# Reading a Binder Surface, One Mutant at a Time

The surface this binder covers is mostly helical. One target helix offers R7, R11, N14, A18 and Q21, a mix of positive charge, polar groups and small apolar patches. Another runs from D38 to L54 and is rich in acid (E40, E42, E49, E53), with L39, R47 and Y50 among them. A short loop with S35 and S37 lies at one edge, and R102, T105 and V106 at another. The target is a bacterial nucleotidyltransferase, or one domain of it.

Target sequence: MENKDIRWIQRLNNFKKAFEQLELGVEHVTESNVSLSDLEKEGLIQRFEYTQELAWLSIKDFYEYVGKTDIQGSKDAFQLAIKRGLIDVNHGGALMKSIQSRNKTVHTYNEETANEIFYEIIEEYYDAFLSLKNALEQQQKQRKL

The binder is a 65-residue minibinder. Its long first helix carries L16, L22, I25 and F26 towards the target, with D29 and M33 near the helix end. A second helix adds H47, Q50, R53, Q57 and R60.

Starting design: MSEEEREERERELEVLMKQLDLAIIFLEDIYWMADSEEDLIRSLREHKPQFERLARQFERFIESQ

The predicted pose of the binder on its target:
């Protein structure tokens, strides 16, 4: 079985592409200490939205590959990742919190919500996504995929 | 237009172009990874607000020129 045809590997690759753009945005803000325009801030939040969706789908596809599971949404995926030790409890907690933040950005977006989520991305969610990326990459390496 | 204003507009345009790239990556993920036509349509419907927001961001950028 070629690893490029494996569903969770394909999903992980897409997750990593979205995460890289989020990482660049976070690094720009933290290194430059420059105030972002509204559109730049919206862009960072949208990178978070795509990264968050692909994060839980990567977890879902991974656990379905290693065993039969019936993951029904992001909450199930993140809870299982915590339970089975893919992600430590602190980063897993941040991933769980990110569910509500993403729902807010999609359904009730406004300036106050955007500012709150922007800081949550920089302070909490970026590190949690990085931890997940590293964990799934380690699984890929261990399985020689 | 000041140099500072021109540089901000260039950064904003770059942001919009990157958002397009990400939207394409995400659409391809939805298309190729869907388990069925019903799953594909459900996923597209769930993300319709995100695509609409991107369109409005382009509109606002154009109108600010």
């Amino acid at each position: 079985m070629e690893n490029k045809d494996i569903r969770w590997i394909q999903r992980l690759n897409n997750f990593k592409k979205a995460f890289e753009q989020l990482e660049l945005g976070v690094e720009h803000v933290t290194e430059s200490n420059v105030s972002l325009s509204d559109l730049e801030k919206e862009g960072l939040i949208q990178r978070f939205e795509y990264t968050q969706e692909l994060a839980w789908l990567s977890i879902k596809d991974f656990y379905e590959y290693v065993g039969k599971t019936d993951i029904q949404g992001s909450k199930d995926a993140f809870q299982l990742a915590i339970k089975r030790g893919l992600i430590d409890v602190n980063h897993g907690g941040a991933l769980m919190k990110s569910i509500q933040s993403r729902n807010k950005t999609v359904h009730t977006y406004n300036e106050e919500t955007a500012n709150e989520i922007f800081y949550e991305i920089i302070e909490e969610y970026y590190d949690a996504f990085l931890s997940l990326k590293n964990a799934l990459e380690q699984q890929q390496k261990q399985r020689k995929l | 237009m000041s140099e500072e204003e021109r540089e901000e507009r260039e950064r904003e345009l770059e942001v919009l172009m990157k958002q397009l790239d990400l939207a394409i990556i995400f659409l391809e993920d939805i298309y190729w990874m869907a388990d069925s036509e019903e799953d594909l349509i459900r996923s597209l419907r769930e993300h319709k607000p995100q695509f609409e927001r991107l369109a409005r961001q382009f509109e606002r950028f154009i109108e600010s020129q």

Nothing here was measured in a lab: the structures are modelled, and each effect is called from a structure prediction model's own score for the interface. The starting design is the first current lead. Each mutant is built on the current lead and replaces it only if its predicted binding is better.

## 1. M33H + Q57S

Are these two changes together predicted to improve binding to the target or weaken it, compared with the current lead? M33, at the end of the binder's first helix, packs against the target's R7, Q10 and R11, and its backbone hydrogen-bonds to R7. Q57, on the second helix, hydrogen-bonds to the target's E42 and Q46.

Better; binding is predicted to improve, and both changes carry forward. H33 keeps the backbone bond and the packing on R7 and R11, while S57 keeps only the bond to E42. Histidine's polar ring may suit this polar, positively charged corner, but the pair was not separated.

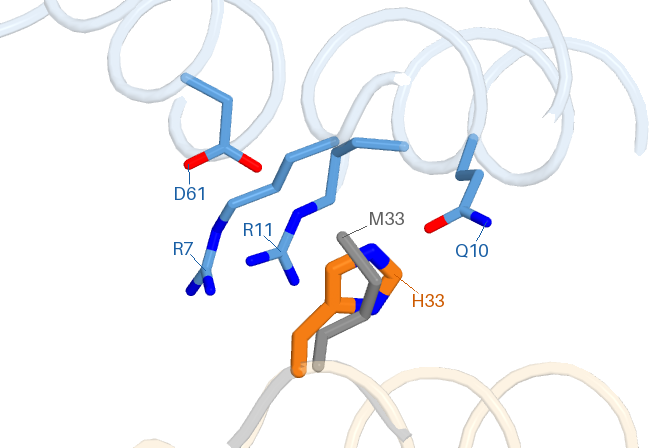
Close-up of M33H near the target's R7, Q10, R11 and D61, with the old side chain gray, the new one orange and the target's residues blue. The close-ups each come from a single predicted structure, whose polar contacts are dashed; only those that persist from model to model count as bonds in the text.

## 2. L16F + F61Y

Is this mutant's predicted binding better or worse than the current lead's? L16, on the first helix, packs on the target's L39. F61, near the end of the second helix, just grazes the same leucine.

It is predicted to be far worse than the current lead, which stays as it was. Neither F16 nor Y61 holds a lasting contact with the target, and nearby E8 and E12 lose their hold on S37. The likely reason is that L39, an apolar residue, has lost its apolar cover.

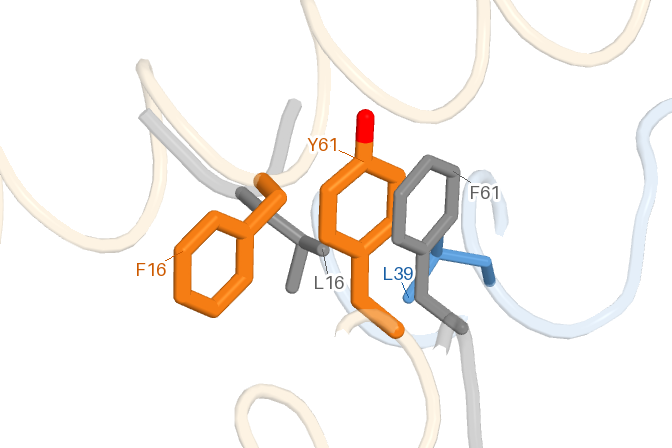
Close-up of L16F and F61Y near the target's L39.

## 3. D29N + R53N

Would these changes be a predicted gain or a predicted loss? D29, late in the first helix, forms a salt bridge with the target's R11, hydrogen-bonds to N14, and packs on N14 and L54. R53, on the second helix, forms a salt bridge with E49, bonds to the backbone of T105 and packs on Y109.

A large loss, by prediction; the current lead stands. The model no longer places the binder with any confidence, so there are no new contacts to read. Asparagine is neutral, so N29 cannot pair with R11's charge, which may be part of the cost.

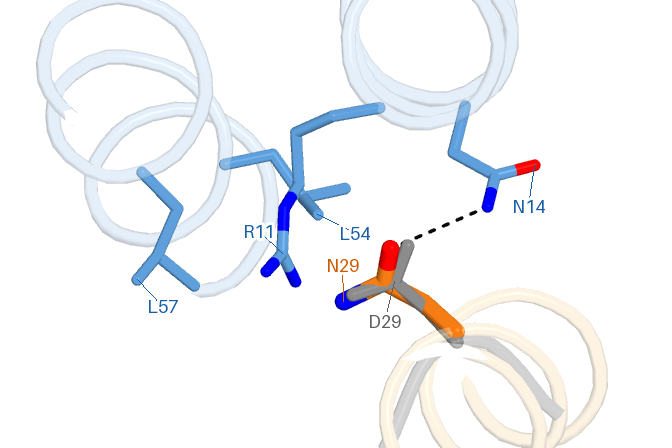
Close-up of D29N near the target's R11, N14, L54 and L57.

## 4. L22F + D29S

Does this mutant leave predicted binding unchanged? L22 sits midway along the first helix and packs on the target's A18, R47 and Y50. D29 is again the partner of R11 and N14.

No, predicted binding goes down, and by a lot, so neither change is kept. Once more the binder has no trustworthy placement. Serine, like asparagine, carries no charge to offer R11; whether the larger F22 also hurts cannot be told from this pair.

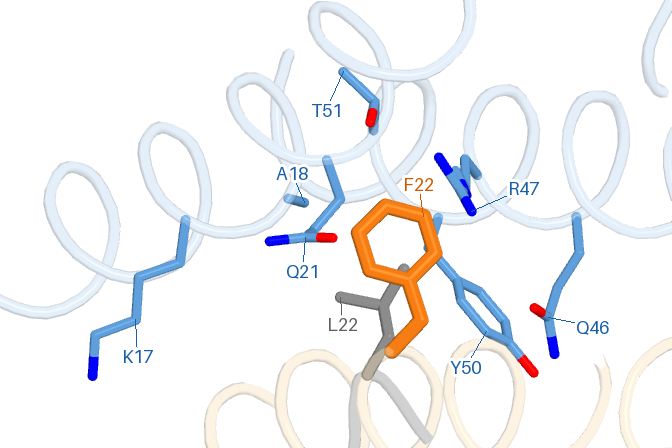
Close-up of L22F near the target's K17, A18, Q21, Q46, R47, Y50 and T51.

## 5. R53N + L54F + F61I

Is this triple mutant predicted to be better or worse than the current lead? R53 holds E49, T105 and Y109 as before. Its neighbor L54 has only slight contact with the target's Q46, and F61 has the same with L39.

Worse; the predicted drop is large, and the current lead is unchanged. N53 now only brushes Q46, E49 and T105, and F54 gains nothing over L54. I61 does pack on L39, and H33 picks up extra contacts, yet neither rescues the mutant. A short, neutral asparagine probably offers too little at position 53, though three changes are mixed here.

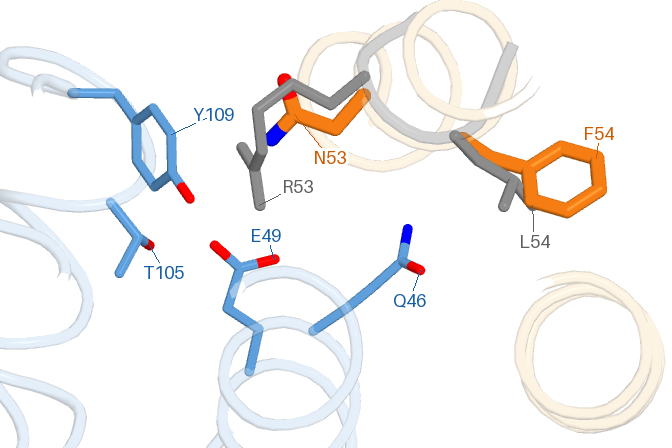
Close-up of R53N and L54F near the target's Q46, E49, T105 and Y109.

## 6. E12R + L22K + R60M

How would this mutant compare with the current lead? E12, on the first helix, hydrogen-bonds to the target's S37 and packs on S37 and L39. L22 packs on A18, R47 and Y50. R60, on the second helix, forms a salt bridge with E42.

Far worse than the current lead, the model predicts, and nothing is carried forward. No reliable pose remains. One plausible cause is K22, which places a positive charge where an apolar side chain had sat close to the target's own positive R47.

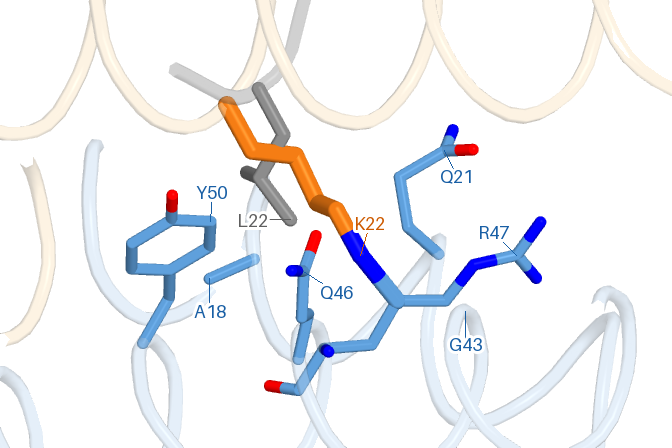
Close-up of L22K near the target's A18, Q21, G43, Q46, R47 and Y50.

## 7. E8H + A23R

Would E8H + A23R be a gain or a loss for predicted binding? E8, near the start of the first helix, packs on the target's S37. A23, midway along, makes only slight contact with Y50.

A loss, and a large one as computed; the current lead stays. R23 in fact gains a hydrogen bond to Y50 and packs on it, while H8 is reduced to a light touch on S37 and E40, and Q19 loses its bond to Q46. Those contacts do not account for so large a drop.

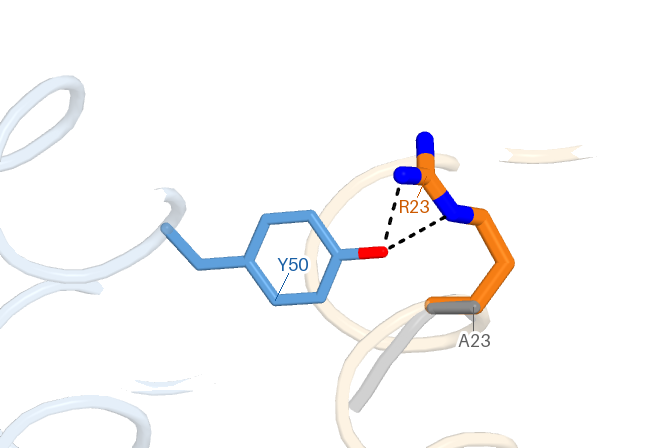
Close-up of A23R near the target's Y50.

## 8. L16F + L22Y + A23W

Does this mutant leave predicted binding unchanged? All three positions lie on the first helix: L16 against the target's L39, L22 against A18, R47 and Y50, and the small A23 at the edge of Y50.

No, binding is predicted to fall far below the current lead, which remains in place. The model finds no dependable pose. Three bulky aromatic side chains replace smaller ones, and crowding is a reasonable guess, but no single change can be blamed.

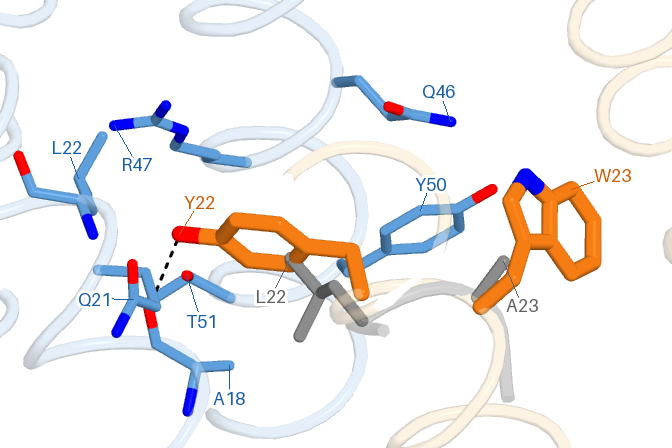
Close-up of L22Y and A23W near the target's A18, Q21, L22, Q46, R47, Y50 and T51.

## 9. S57K + F61Y

Does this pair raise or lower predicted binding relative to the current lead? S57, carried forward earlier, hydrogen-bonds to the target's E42. F61 lies lightly against L39.

It lowers it, and by a wide margin in the prediction, so S57 and F61 stay. K57 does form a salt bridge with E42, as opposite charges should, but Y61 has no stable contact. Elsewhere R11 loses its salt bridge with E40, and E8 and E12 let go of S37. The new charge pair evidently does not make up for the rest, and the contacts do not show which change is at fault.

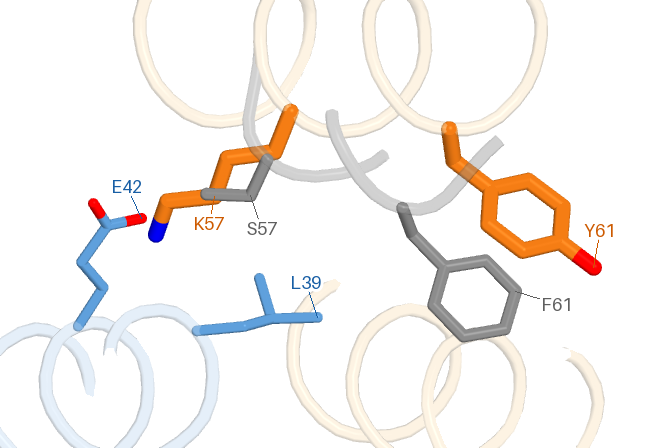
Close-up of S57K and F61Y near the target's L39 and E42.

## 10. R11V + E12R

Would this mutant be predicted better or worse than the current lead? R11, on the first helix, forms a salt bridge with the target's E40. Beside it, E12 hydrogen-bonds to S37 and packs on S37 and L39.

It is predicted to be worse, and the current lead holds. V11 has little contact with E40, and R12 still packs on L39 but no longer bonds to S37. Q19 gains contacts with L39 and Q46, without making good the loss. The missing bond to S37 is a likely contributor, though the two changes were made together.

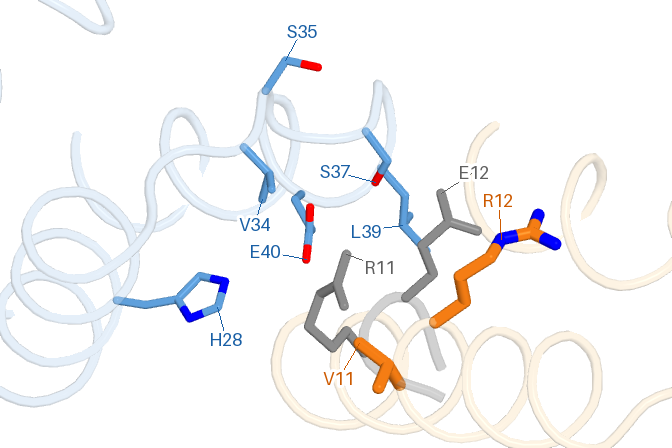
Close-up of R11V and E12R near the target's H28, V34, S35, S37, L39 and E40.

## 11. Q19N + S57L

Is this pair a predicted gain or a predicted loss? Q19, on the first helix, packs on the target's G43 and hydrogen-bonds to Q46 and R47. S57 has its single bond to E42.

A gain, by prediction, and both changes join the current lead. N19 keeps the bonds to Q46 and R47 and adds one to the backbone of G43. L57 packs on E42, and R53 now forms a salt bridge with E42 as well. Asparagine retains the polar group that glutamine used here, which may be why those bonds survive; how much each change contributes is unknown.

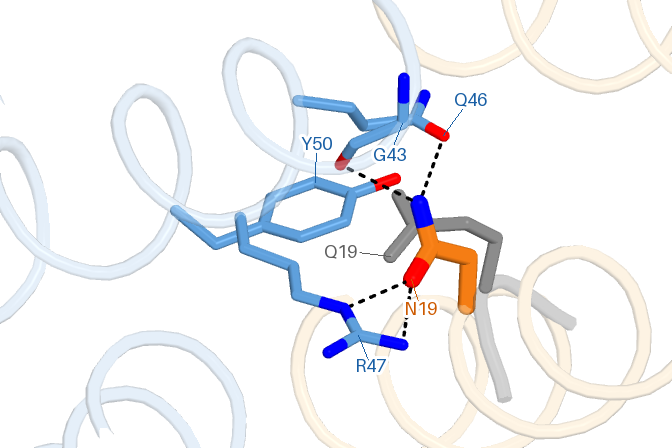
Close-up of Q19N near the target's G43, Q46, R47 and Y50.

## 12. E12D + L22V + F26L

Does this mutant leave predicted binding unchanged? E12 bonds to the target's S37 and packs on L39. L22 packs on A18, R47 and Y50, and F26, one turn further along, packs on Y50, E53 and L54.

No, predicted binding goes down, and the current lead is kept. D12 still reaches S37, and V22 still covers its patch, but L26 touches only Y50. Leucine is smaller than phenylalanine, so lost apolar cover is a fair inference, with the other two changes not ruled out.

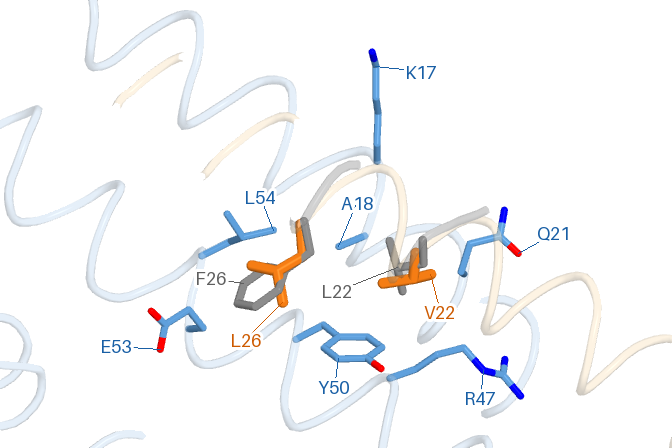
Close-up of L22V and F26L near the target's K17, A18, Q21, R47, Y50, E53 and L54.

## 13. I25V + Q50I

Is this pair's predicted binding better or worse than the current lead's? I25, on the first helix, packs on the target's N14 and K17. Q50, on the second, packs on E49 and Y50, while its backbone hydrogen-bonds to Q46.

Neither; the prediction is about the same, so the current lead stays as it was. V25 and I50 keep every one of those contacts. Valine is much like isoleucine, and the bond at position 50 comes from the backbone, so a near-even result makes sense.

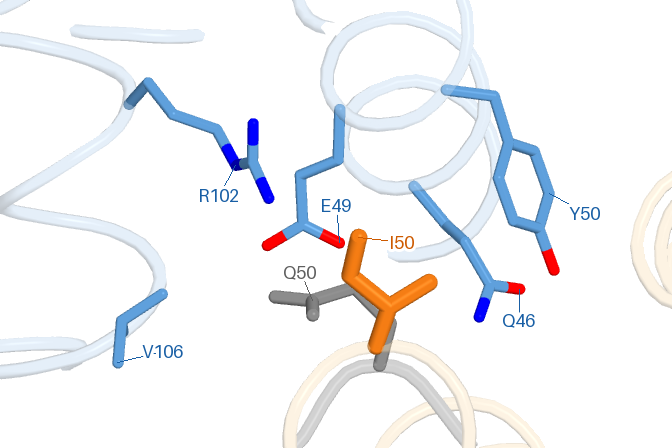
Close-up of Q50I near the target's Q46, E49, Y50, R102 and V106.

## 14. E8Y + D29L + L54D

Would this triple mutant be a predicted gain or a predicted loss? E8 packs on the target's S37. D29 has its salt bridge with R11 and its bond to N14, and also packs on R11 and L54. L54 of the binder just reaches Q46.

A loss, predicted to be large; no change is adopted. The binder again lacks a believable pose. Leucine has no charge with which to answer R11, which probably matters, but the other two changes may contribute.

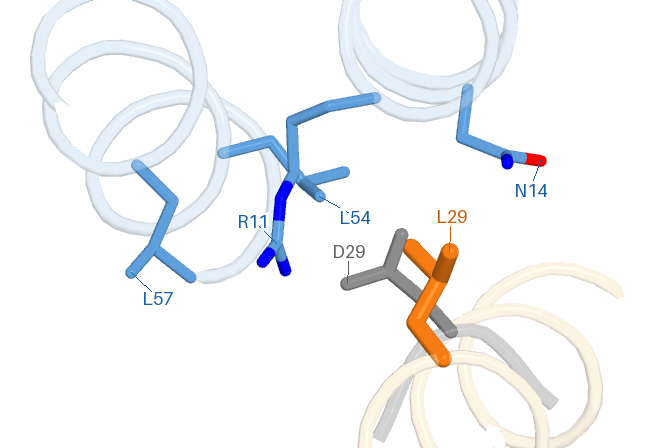
Close-up of D29L near the target's R11, N14, L54 and L57.

## 15. E8V + R11M + L22V

Does this mutant leave predicted binding unchanged? E8 packs on the target's S37, R11 packs on E40 and forms a salt bridge with it, and L22 covers A18, R47 and Y50.

Yes, about unchanged as predicted, and the current lead stays. V8 touches S37 only lightly. M11 gives up E40 and packs on H28 instead. V22 packs on A18, Q21 and Y50, and V15 gains packing on L39 and E40. The likeliest reading is that new apolar contacts offset the lost charge pair.

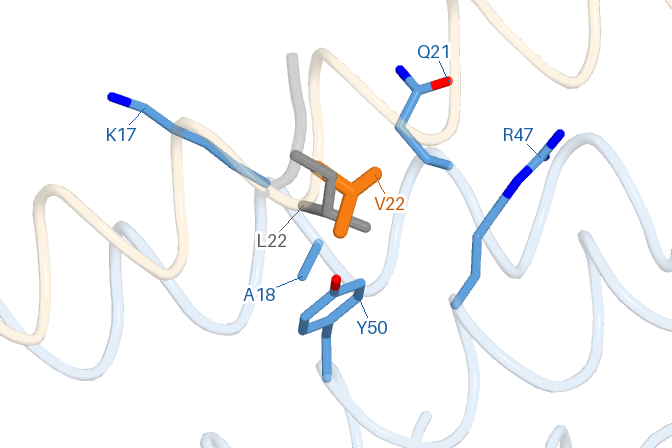
Close-up of L22V near the target's K17, A18, Q21, R47 and Y50.

## 16. L22F + I25L

Is this mutant predicted to be better or worse than the current lead? Both residues face the target from the first helix, L22 over A18, R47 and Y50, and I25 over N14 and K17.

Worse; the predicted drop is large, and L22 and I25 remain. Yet F22 keeps its contacts and adds Q21, and L25 keeps its own and adds A18. The only listed loss is D29's packing on R11. The contacts do not explain the result; the extra bulk of phenylalanine may fit poorly, but that is a guess.

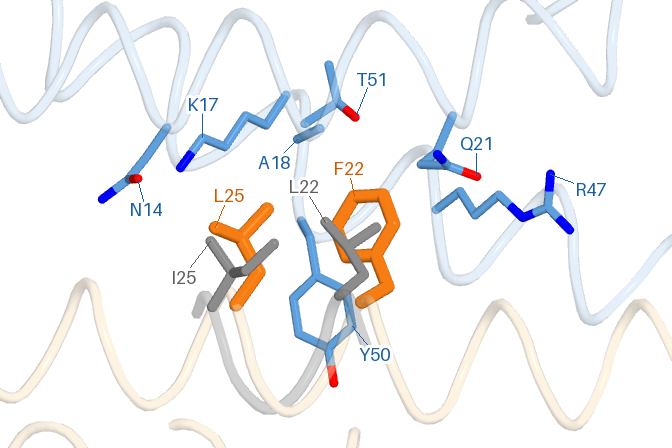
Close-up of L22F and I25L near the target's N14, K17, A18, Q21, R47, Y50 and T51.

## 17. V15F + W32Y

How would this pair compare with the current lead? V15, on the first helix, skims the target's L39, E40, G43 and R47. W32, near the helix end, has no lasting contact with the target.

About the same, according to the prediction, so neither change is carried forward. F15 packs on E40, G43, L44 and R47, and its backbone bonds to R47, while Y32 still touches nothing for long. R11 loses its packing on E40, which may offset part of the gain, but the contacts do not settle why the larger ring brings no benefit.

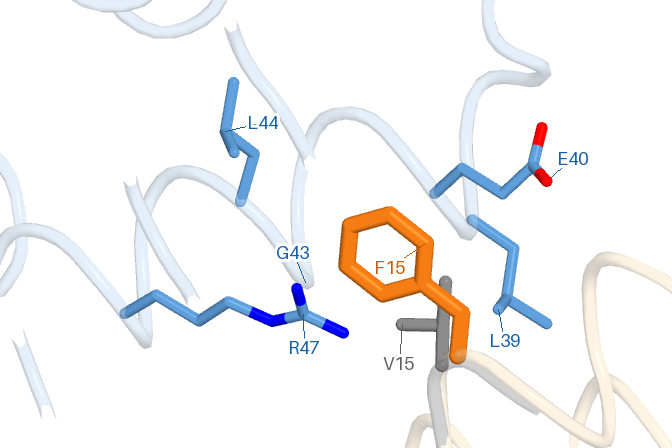
Close-up of V15F near the target's L39, E40, G43, L44 and R47.

## 18. P49I + R53F + R60K

Would this mutant be a predicted gain or a predicted loss? All three positions are on the second helix. P49 packs on the target's V106. R53 forms salt bridges with E42 and E49, bonds to the backbone of T105, and packs on E42 and Q46. R60 forms a salt bridge with E42.

A gain, by prediction, and all three changes carry forward. F53 packs on Q46, E49, T105 and V106, and its backbone bonds to Q46. K60 keeps the salt bridge with E42 and adds packing on L39, while I49 has no firm contact. The broad apolar ring of F53 probably makes up for the lost charge, though the three changes were not tested apart.

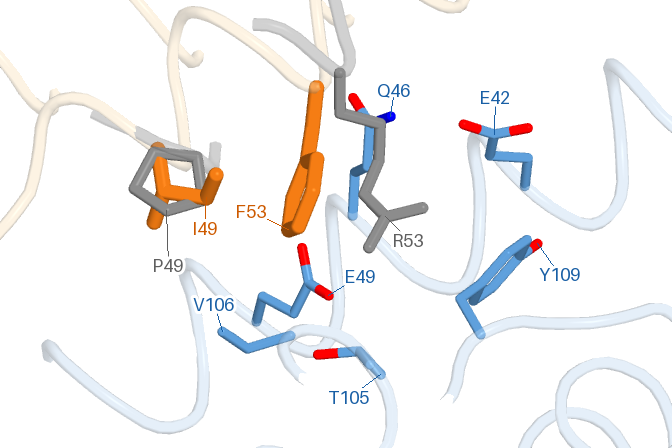
Close-up of P49I and R53F near the target's E42, Q46, E49, T105, V106 and Y109.

## The best design

The overall best is this last mutant. It carries M33H, Q19N, P49I, R53F and R60K, plus leucine at position 57, and its predicted binding is far better than the starting design's, with a confidently modelled interface.

Final design: MSEEEREERERELEVLMKNLDLAIIFLEDIYWHADSEEDLIRSLREHKIQFEFLARLFEKFIESQ

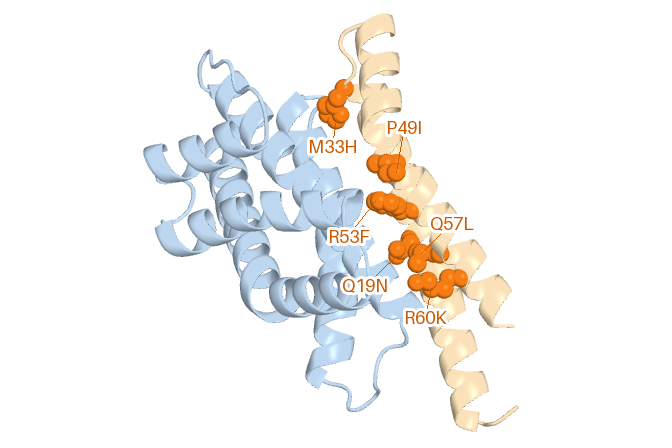
The whole final complex, with the target pale blue, the binder pale orange, and the side chains that differ from the start shown as orange spheres.

## What this target wants from a binder

The predictions favor an apolar stripe along the first helix. Position 22, over the target's A18, R47 and Y50, does best with leucine, and valine can be tolerated; every mutant with phenylalanine, tyrosine or lysine there falls far behind, always alongside other changes. Isoleucine or valine suits position 25, and phenylalanine is the safer choice at 26. Keep leucine at 16 and phenylalanine at 61, near the target's L39, since no mutant altering either one fares well.

Around that stripe, matched polar groups seem to matter. Position 29 wants aspartate to face R11: asparagine, serine and leucine all appear in mutants that are predicted to fail badly. Glutamate at 12 is favored for its bond to S37, and asparagine at 19 serves G43 and R47. Position 11 is more forgiving, since methionine can replace arginine in a mutant that breaks even.

On the second helix, the predictions favor a positive charge at 60 to meet E42, leucine at 57, and phenylalanine at 53, where asparagine does poorly. Histidine at 33 appears to suit the R7 corner.

What to avoid is bulk at 22, probably bulk at 23, and the loss of negative charge at 29. A new contact is not enough by itself: several mutants gain one and still fall behind. Most changes were made in groups, so these lessons are leads to test one at a time.